Biochemist: The target is an HPt domain-containing protein from Flavobacterium: MEKPNIEYINKLSRNEEVIKQKFIAVLKFELPIEVDAYYVSLHLKKWPQTMECIHKLKHKIAILGLENSYHLADEYEKSDPGSRKDLQLAFEKTLTLMLHFVNGI

The starting binder is a nanobody: QVQLVESGGGLVQAGGSLRLSCAASRSNFTVIIMGWYRQAPGKQRELVADINRHGKTNYADSVKGRFTIARDNAKNTAYLQMNSLKPEDTAVYYCNALIRRGGYYELWGQGTQVTVSS

Modelled complex:
């Protein structure tokens, strides 16, 4: 269905390979750090910190062209505890997909 | 399966010291954060100290200045040095870790009794 892609990165770089590789390098460096921080915040049960982590990760979701996942992440960030579990599971699937994609490019 | 192997508990007089250790049993993962919780009879389990993979530490107010947490990344092992022990520190101490191996997993140790006699 929805798949991560570098179309936005290609546009920002104007398809210049050196600039494209700089964007990809930043993404490869930052994404694992931001995902780790998200899981640490959950482990420590500190929801305000989790919200900050989700907010940062939404930017990476957008950069990878994942529009539906962005809206879901926005819902998760604003969620009440009672509705949070399904949103969390879907969000974490997106994070896994992003990490696999970014590792392969 | 990854397991946490704990050691170092026991009986000590007030003012004494103990050193707890906790080792993750395998090497094909990353330990993101590792630390100890403790639970005294009739009380809720509480965080004592933790340390992340970059060496950043966090301590409960009740143990600051007396306990020091450290980790040896080569051995996937954390150490809790407990100095100036008080009877109030008596509890079962549980090692806890968040690891990454494709996914993220929480691990708990079996618990180690620490008893501080007055």
């Amino acid at each position: 269905m929805e798949k991560p892609n570098i179309e936005y990165i290609n546009k920002l770089s104007r398809n210049e390979e050196v600039i494209k590789q700089k964007f990809i390098a930043v993404l490869k460096f930052e994404l694992p750090i931001e995902v780790d921080a998200y899981y640490v915040s959950l482990h420590l049960k500190k929801w305000p910190q989790t919200m900050e982590c989700i907010h940062k990760l939404k930017h990476k979701i957008a950069i990878l062209g994942l529009e539906n996942s962005y809206h879901l992440a926005d819902e998760y960030e604003k969620s009440d505890p009672g509705s949070r579990k399904d949103l969390q599971l879907a969000f974490e699937k997106t994070l896994t997909l992003m990490l696999h994609f970014v590792n392969g490019i | 399966q990854v397991q946490l192997v704990e050691s170092g508990g026991g009986l000590v007089q007030a003012g004494g010291s103990l050193r707890l250790s906790c080792a993750a049993s395998r090497s094909n993962f990353t330990v993101i954060i590792m630390g100890w919780y403790r639970q005294a009879p009739g009380k809720q389990r509480e965080l004592v100290a933790d340390i992340n993979r970059h060496g950043k530490t966090n301590y409960a107010d009740s143990v600051k200045g007396r306990f020091t947490i450290a980790r040896d990344n080569a051995k996937n092992t954390a150490y809790l040095q407990m100095n100036s022990l008080k009877p109030e520190d008596t509890a079962v101490y549980y090692c806890n870790a968040l690891i990454r191996r494709g996914g993220y997993y929480e691990l708990w140790g079996q618990g180690t009794q620490v008893t501080v006699s007055s």

How does it sit?

Structural biologist: Against a helical patch, mostly through CDR3. Binder Tyr104 lies on target Val35, Asp36 and Tyr39, and binder Leu98 on target Tyr39, Val40 and His43. Polar CDR3 residues engage target Asp36 and His43, while CDR1 adds two isoleucines. Numbering is sequential along each chain, not an antibody scheme. All structures and binding outcomes here are computed predictions, not measurements.

Biochemist: Take I32R/A97T/Y104I. Besides Tyr104, it replaces binder Ile32, resting on target Asp36, and binder Ala97, grazing target His43. Does this variant attach better?

Structural biologist: No, it is predicted to attach less well, with no reliable placement. Losing the aromatic ring may hurt, but the swaps can't be separated. The start remains our template, the best design so far.

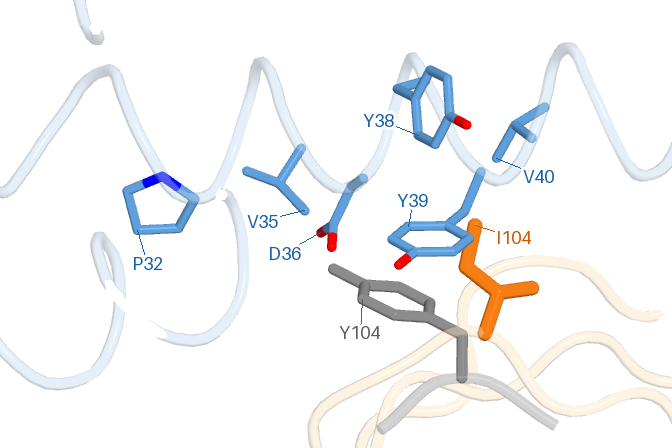
Y104I overlaid on the earlier pose, with the old side chain gray, the new orange, and target residues including Asp36 and Tyr39 blue. Here and below, any dashes link polar atoms that lie close in one sampled model; a bond that most other predictions lack is treated as absent in the text.

Biochemist: Binder Tyr104 also hydrogen-bonds to target Asp36. Does Y104K alone do anything?

Structural biologist: Yes, it weakens predicted binding and leaves the pose uncertain. A positive charge near the aspartate apparently can't replace a broad ring and its hydroxyl.

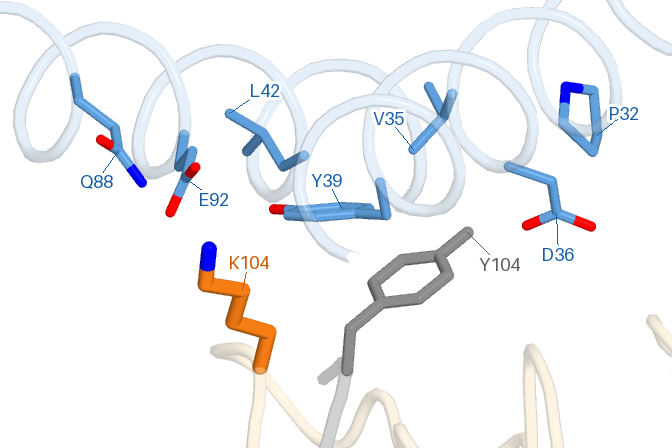
Y104K with target Val35, Asp36 and Tyr39.

Biochemist: Does I32Q/L98S improve binding? It changes the binder's contacts with target Asp36, Tyr39, Val40 and His43.

Structural biologist: No, modelled binding is worse, with no dependable pose. Polar side chains probably cover this partly hydrophobic surface poorly.

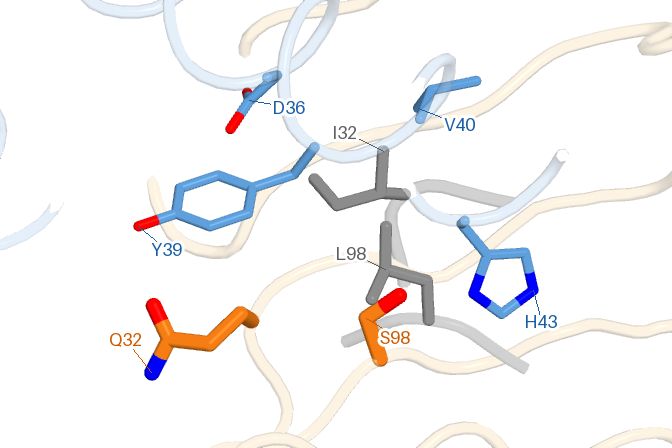
I32Q/L98S with target Asp36, Tyr39, Val40 and His43.

Biochemist: R100Y/Y104Q replaces the binder's tyrosine and its Arg100, which salt-bridges to target Asp36. Is attachment better?

Structural biologist: No, it is expected to be poorer. The contacts are unresolved, though giving up both original polar partners of that aspartate could explain it.

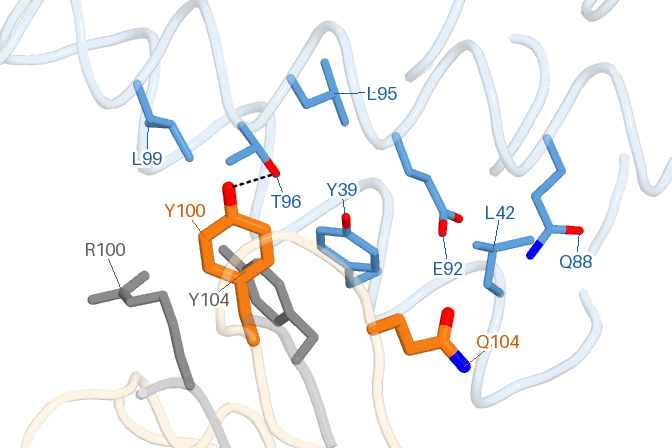
R100Y/Y104Q with target Tyr39, Leu42 and Leu95.

Biochemist: In I32L/R53K/N96H, binder Ile32 and Arg53 both start beside target Asp36, the arginine only brushing it, and binder Asn96 hydrogen-bonds to target His43. Any effect?

Structural biologist: Yes, predicted binding weakens, and no clear pose emerges. Histidine might disrupt the hydrogen bond, but its effect isn't isolated.

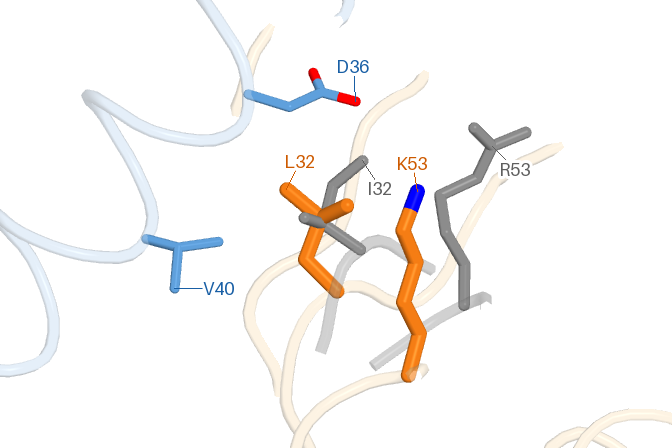
I32L and R53K with target Asp36 and Val40.

Biochemist: Binder Asp50, in CDR2, hardly reaches target Leu44. Does D50W bind better?

Structural biologist: Yes, computed binding goes up, and this becomes the template. Binder Trp50 packs against target Leu44, although binder Ile33 loses its packing with target Val40. A large nonpolar ring likely suits leucine better than a carboxylate does.

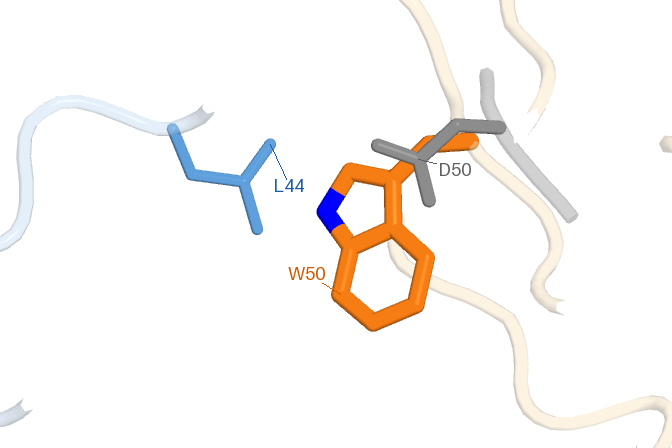
D50W with target Leu44.

Biochemist: R53K/Y104W changes the binder arginine skimming target Asp36 and the tyrosine bonded to it. Does that attach better?

Structural biologist: No, far less well in the prediction, with no trustworthy placement. Tryptophan is bulkier and lacks the hydroxyl, so aromaticity may not suffice, though the lysine could contribute.

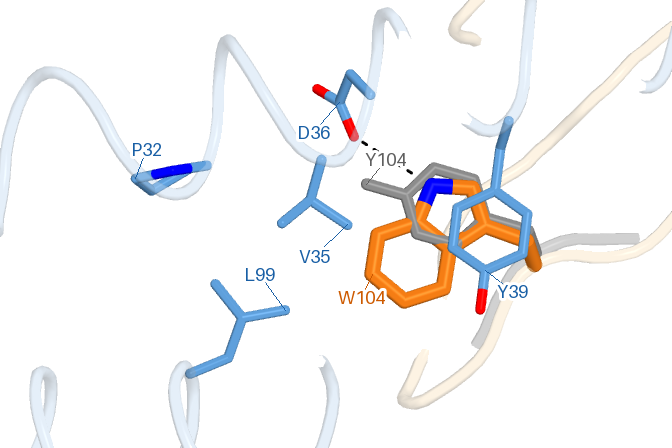
Y104W with target Val35, Asp36 and Tyr39.

Biochemist: Does I33V/L98I/R100F affect binding? Binder Ile33 now rests on target Leu44, while Leu98 and Arg100 keep their original contacts.

Structural biologist: Yes, it greatly weakens modelled binding, leaving the pose undetermined. Phenylalanine can't form the salt bridge, and isoleucine branches differently from leucine; either might matter.

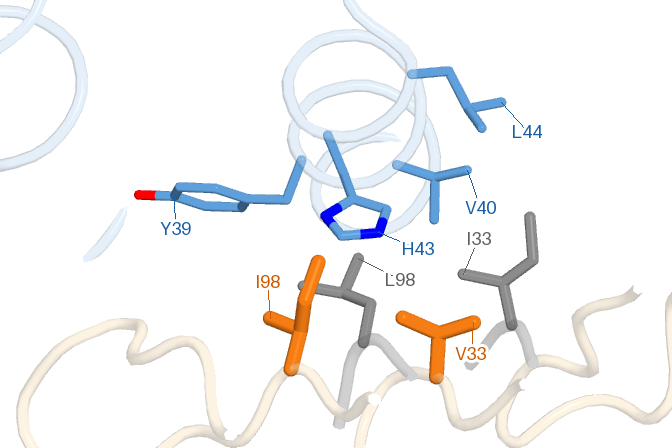
I33V and L98I with target Tyr39, Val40, His43 and Leu44.

Biochemist: Binder Ile32 now only grazes target Asp36 and Val40. Does I32L alone help?

Structural biologist: Yes, predicted binding rises, and the swap joins the template. Leucine settles against both residues, and binder Arg100 adds packing to its salt bridge. Branching farther from the backbone probably puts the bulk where the helix can meet it.

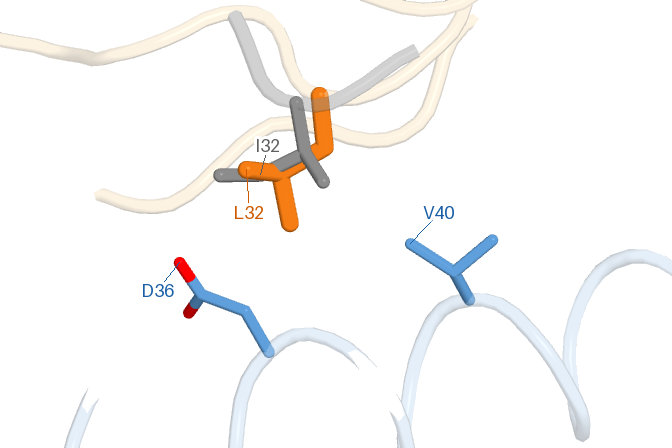
I32L with target Asp36 and Val40.

Biochemist: L32R/I33V replaces that leucine and binder Ile33, now against target His43 and Leu44. Does it attach better?

Structural biologist: No, it is predicted to attach less well. Binder Arg32 salt-bridges to target Asp36, and binder Val33 meets target Val40 and His43. But binder Arg100 loses its bridge and packing, and binder Tyr104 leaves target Val35. The arginines may compete for one carboxylate.

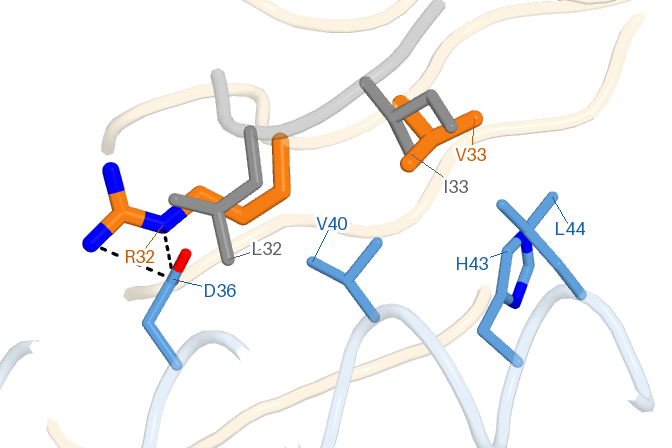
L32R/I33V with target Asp36, Val40, His43 and Leu44.

Biochemist: Does L32I/I33L/Y104F do anything? It alters those same CDR1 contacts and the binder tyrosine bonded to target Asp36.

Structural biologist: Yes, computed binding weakens sharply, without a credible pose. These conservative swaps undo the leucine gain and remove a hydrogen-bonding hydroxyl, both plausible costs.

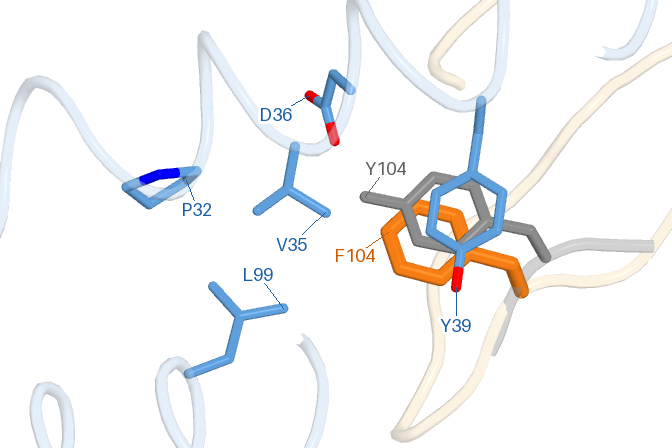
Y104F with target Val35, Asp36 and Tyr39.

Biochemist: Does I33A, trimming the binder side chain on target His43 and Leu44, improve binding?

Structural biologist: No, predicted binding is far worse, and the placement is uncertain. A lone methyl is probably too small to fill that space.

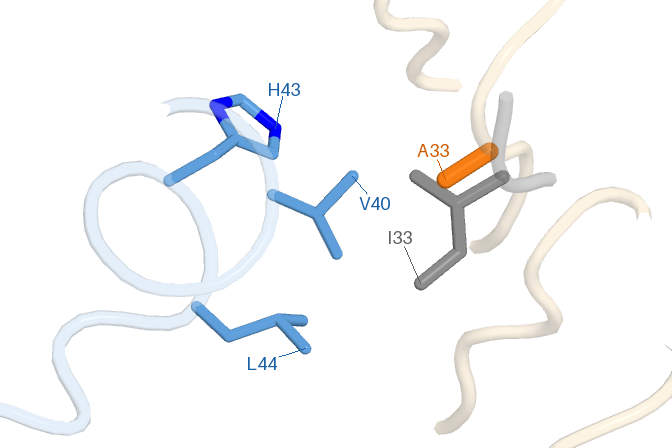
I33A with target Val40, His43 and Leu44.

Biochemist: L32F/L98F/R100L changes both binder leucines on target Val40 and the arginine on target Asp36. Is attachment better?

Structural biologist: No, it is expected to be much poorer, with no reliable contacts to inspect. The rings may crowd the helix, and leucine can't supply a salt bridge.

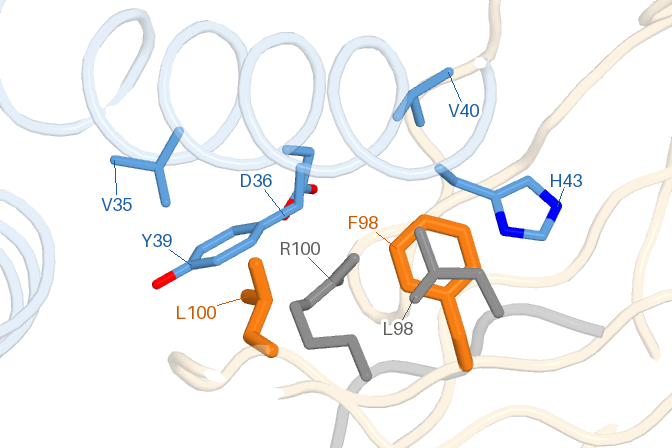
L98F and R100L with target Asp36, Tyr39, Val40 and His43.

Biochemist: Does N52T/H54G/A97Y change anything? Binder Asn52 and His54 make no consistent target contact, and binder Ala97 just brushes target His43.

Structural biologist: Yes, it strengthens predicted binding, and all three swaps enter the template. None of the new residues steadily touches the target. Binder Ile33 regains target Val40, while binder Glu106 loses its hydrogen bond to target His43. The contacts don't clearly explain the gain.

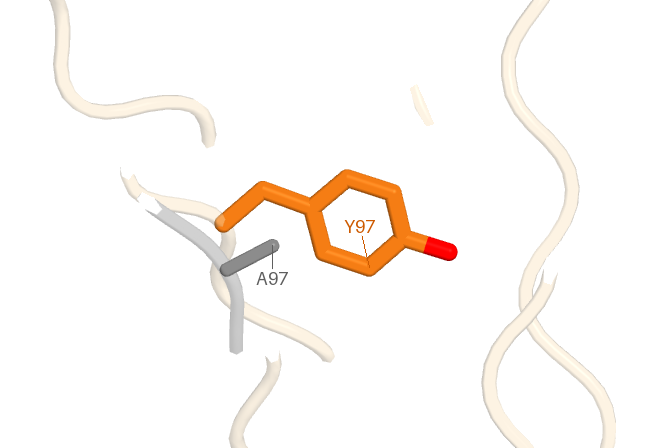
A97Y, with no target residue close enough to draw.

Biochemist: Binder Ile33 now touches target Val40, His43 and Leu44, while binder Tyr105 has no stable contact. Does I33V/Y105H bind better?

Structural biologist: Yes, modelled binding goes up, making this the template. Valine keeps target Val40 and His43, histidine makes no steady contact, and binder Trp50 now also reaches target Lys46. The smaller valine may let its neighbours settle, but either swap could be responsible.

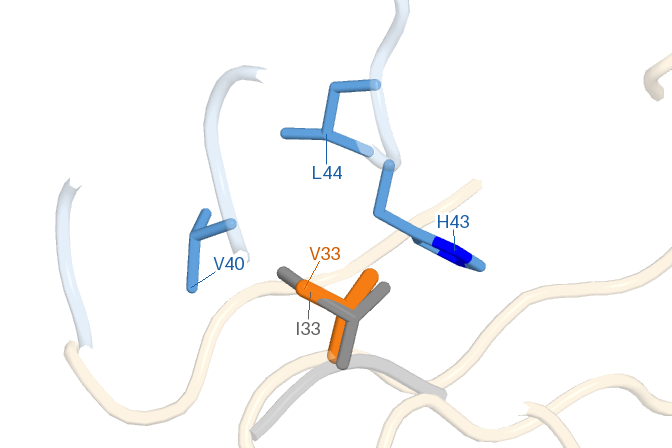
I33V with target Val40, His43 and Leu44.

Biochemist: L32V/V33T/N96Q changes the binder's CDR1 pair on target Val40 and the asparagine bonded to target His43. Does it attach better?

Structural biologist: No, predicted attachment is far poorer, with no convincing pose. Shorter reach, a hydroxyl in a nonpolar contact, or a displaced amide could each be costly.

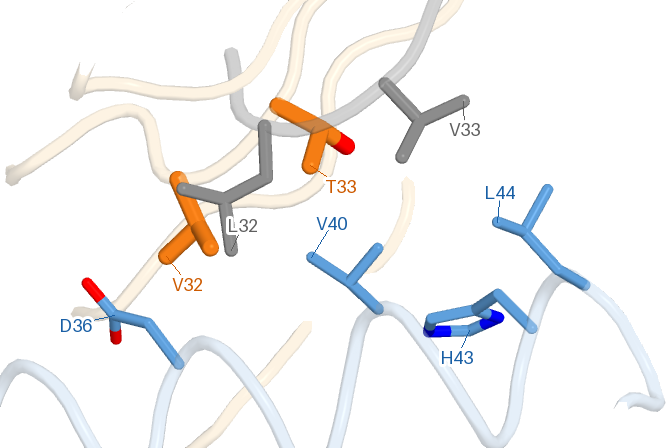
L32V and V33T with target Asp36, Val40, His43 and Leu44.

Biochemist: Binder Leu98 still covers target Tyr39, Val40 and His43. Does L98S alone matter?

Structural biologist: Yes, it greatly weakens computed binding, and the pose becomes unreliable. Small, polar serine presumably leaves the middle of the patch unfilled.

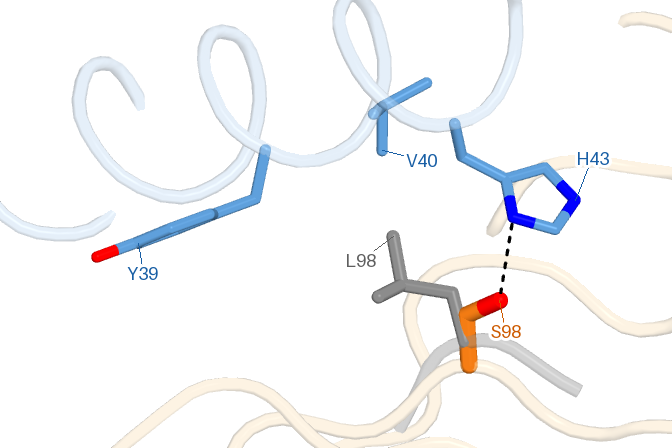
L98S with target Tyr39, Val40 and His43.

Biochemist: Does L32Q/N96Y/Y104V improve binding? The binder's leucine lies on target Asp36 and Val40, its asparagine bonds to target His43, and its tyrosine now bonds to both backbone and side chain of target Asp36.

Structural biologist: No, predicted binding is far worse, with no settled placement. Disturbing packing and hydrogen bonds together probably removes too much support.

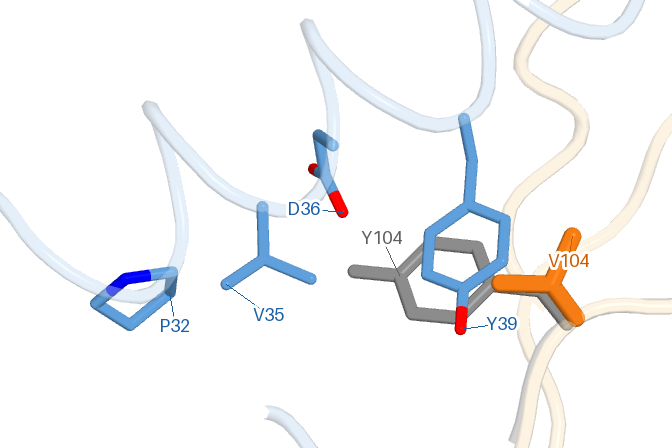
Y104V overlaid on the earlier pose, with target Pro32, Val35, Asp36 and Tyr39.

Biochemist: Which design is best overall?

Structural biologist: The one carrying I32L/I33V/D50W/N52T/H54G/A97Y/Y105H, with a confidently modelled interface and far better predicted binding than the start: QVQLVESGGGLVQAGGSLRLSCAASRSNFTVLVMGWYRQAPGKQRELVAWITRGGKTNYADSVKGRFTIARDNAKNTAYLQMNSLKPEDTAVYYCNYLIRRGGYHELWGQGTQVTVSS

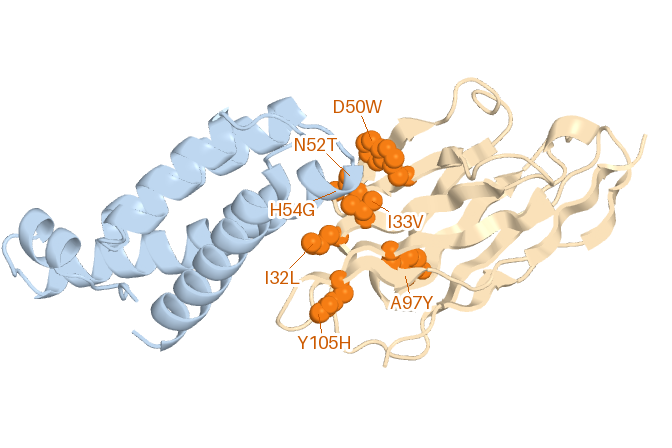
The final complex, with the target pale blue, the binder pale orange, and side chains differing from the start as orange spheres.

Biochemist: So what does this target want from a binder?

Structural biologist: The predictions favor closely fitted hydrophobic cover along the helix. That means binder Leu98 over target Tyr39, Val40 and His43, leucine at binder position 32, valine or isoleucine at 33, and binder Trp50 against target Leu44 and Lys46.

They also favor keeping the polar partners: binder Tyr104 and Arg100 for target Asp36, and binder Asn96 for target His43. The case for the arginine and asparagine is less direct, since neither changes alone.

Avoid alanine at binder position 33, serine at 98 and lysine at 104, each unfavorable by itself. Combined swaps also caution against other replacements for that tyrosine, even aromatic ones, against polar residues at 32, and against a new salt bridge that displaces an existing one.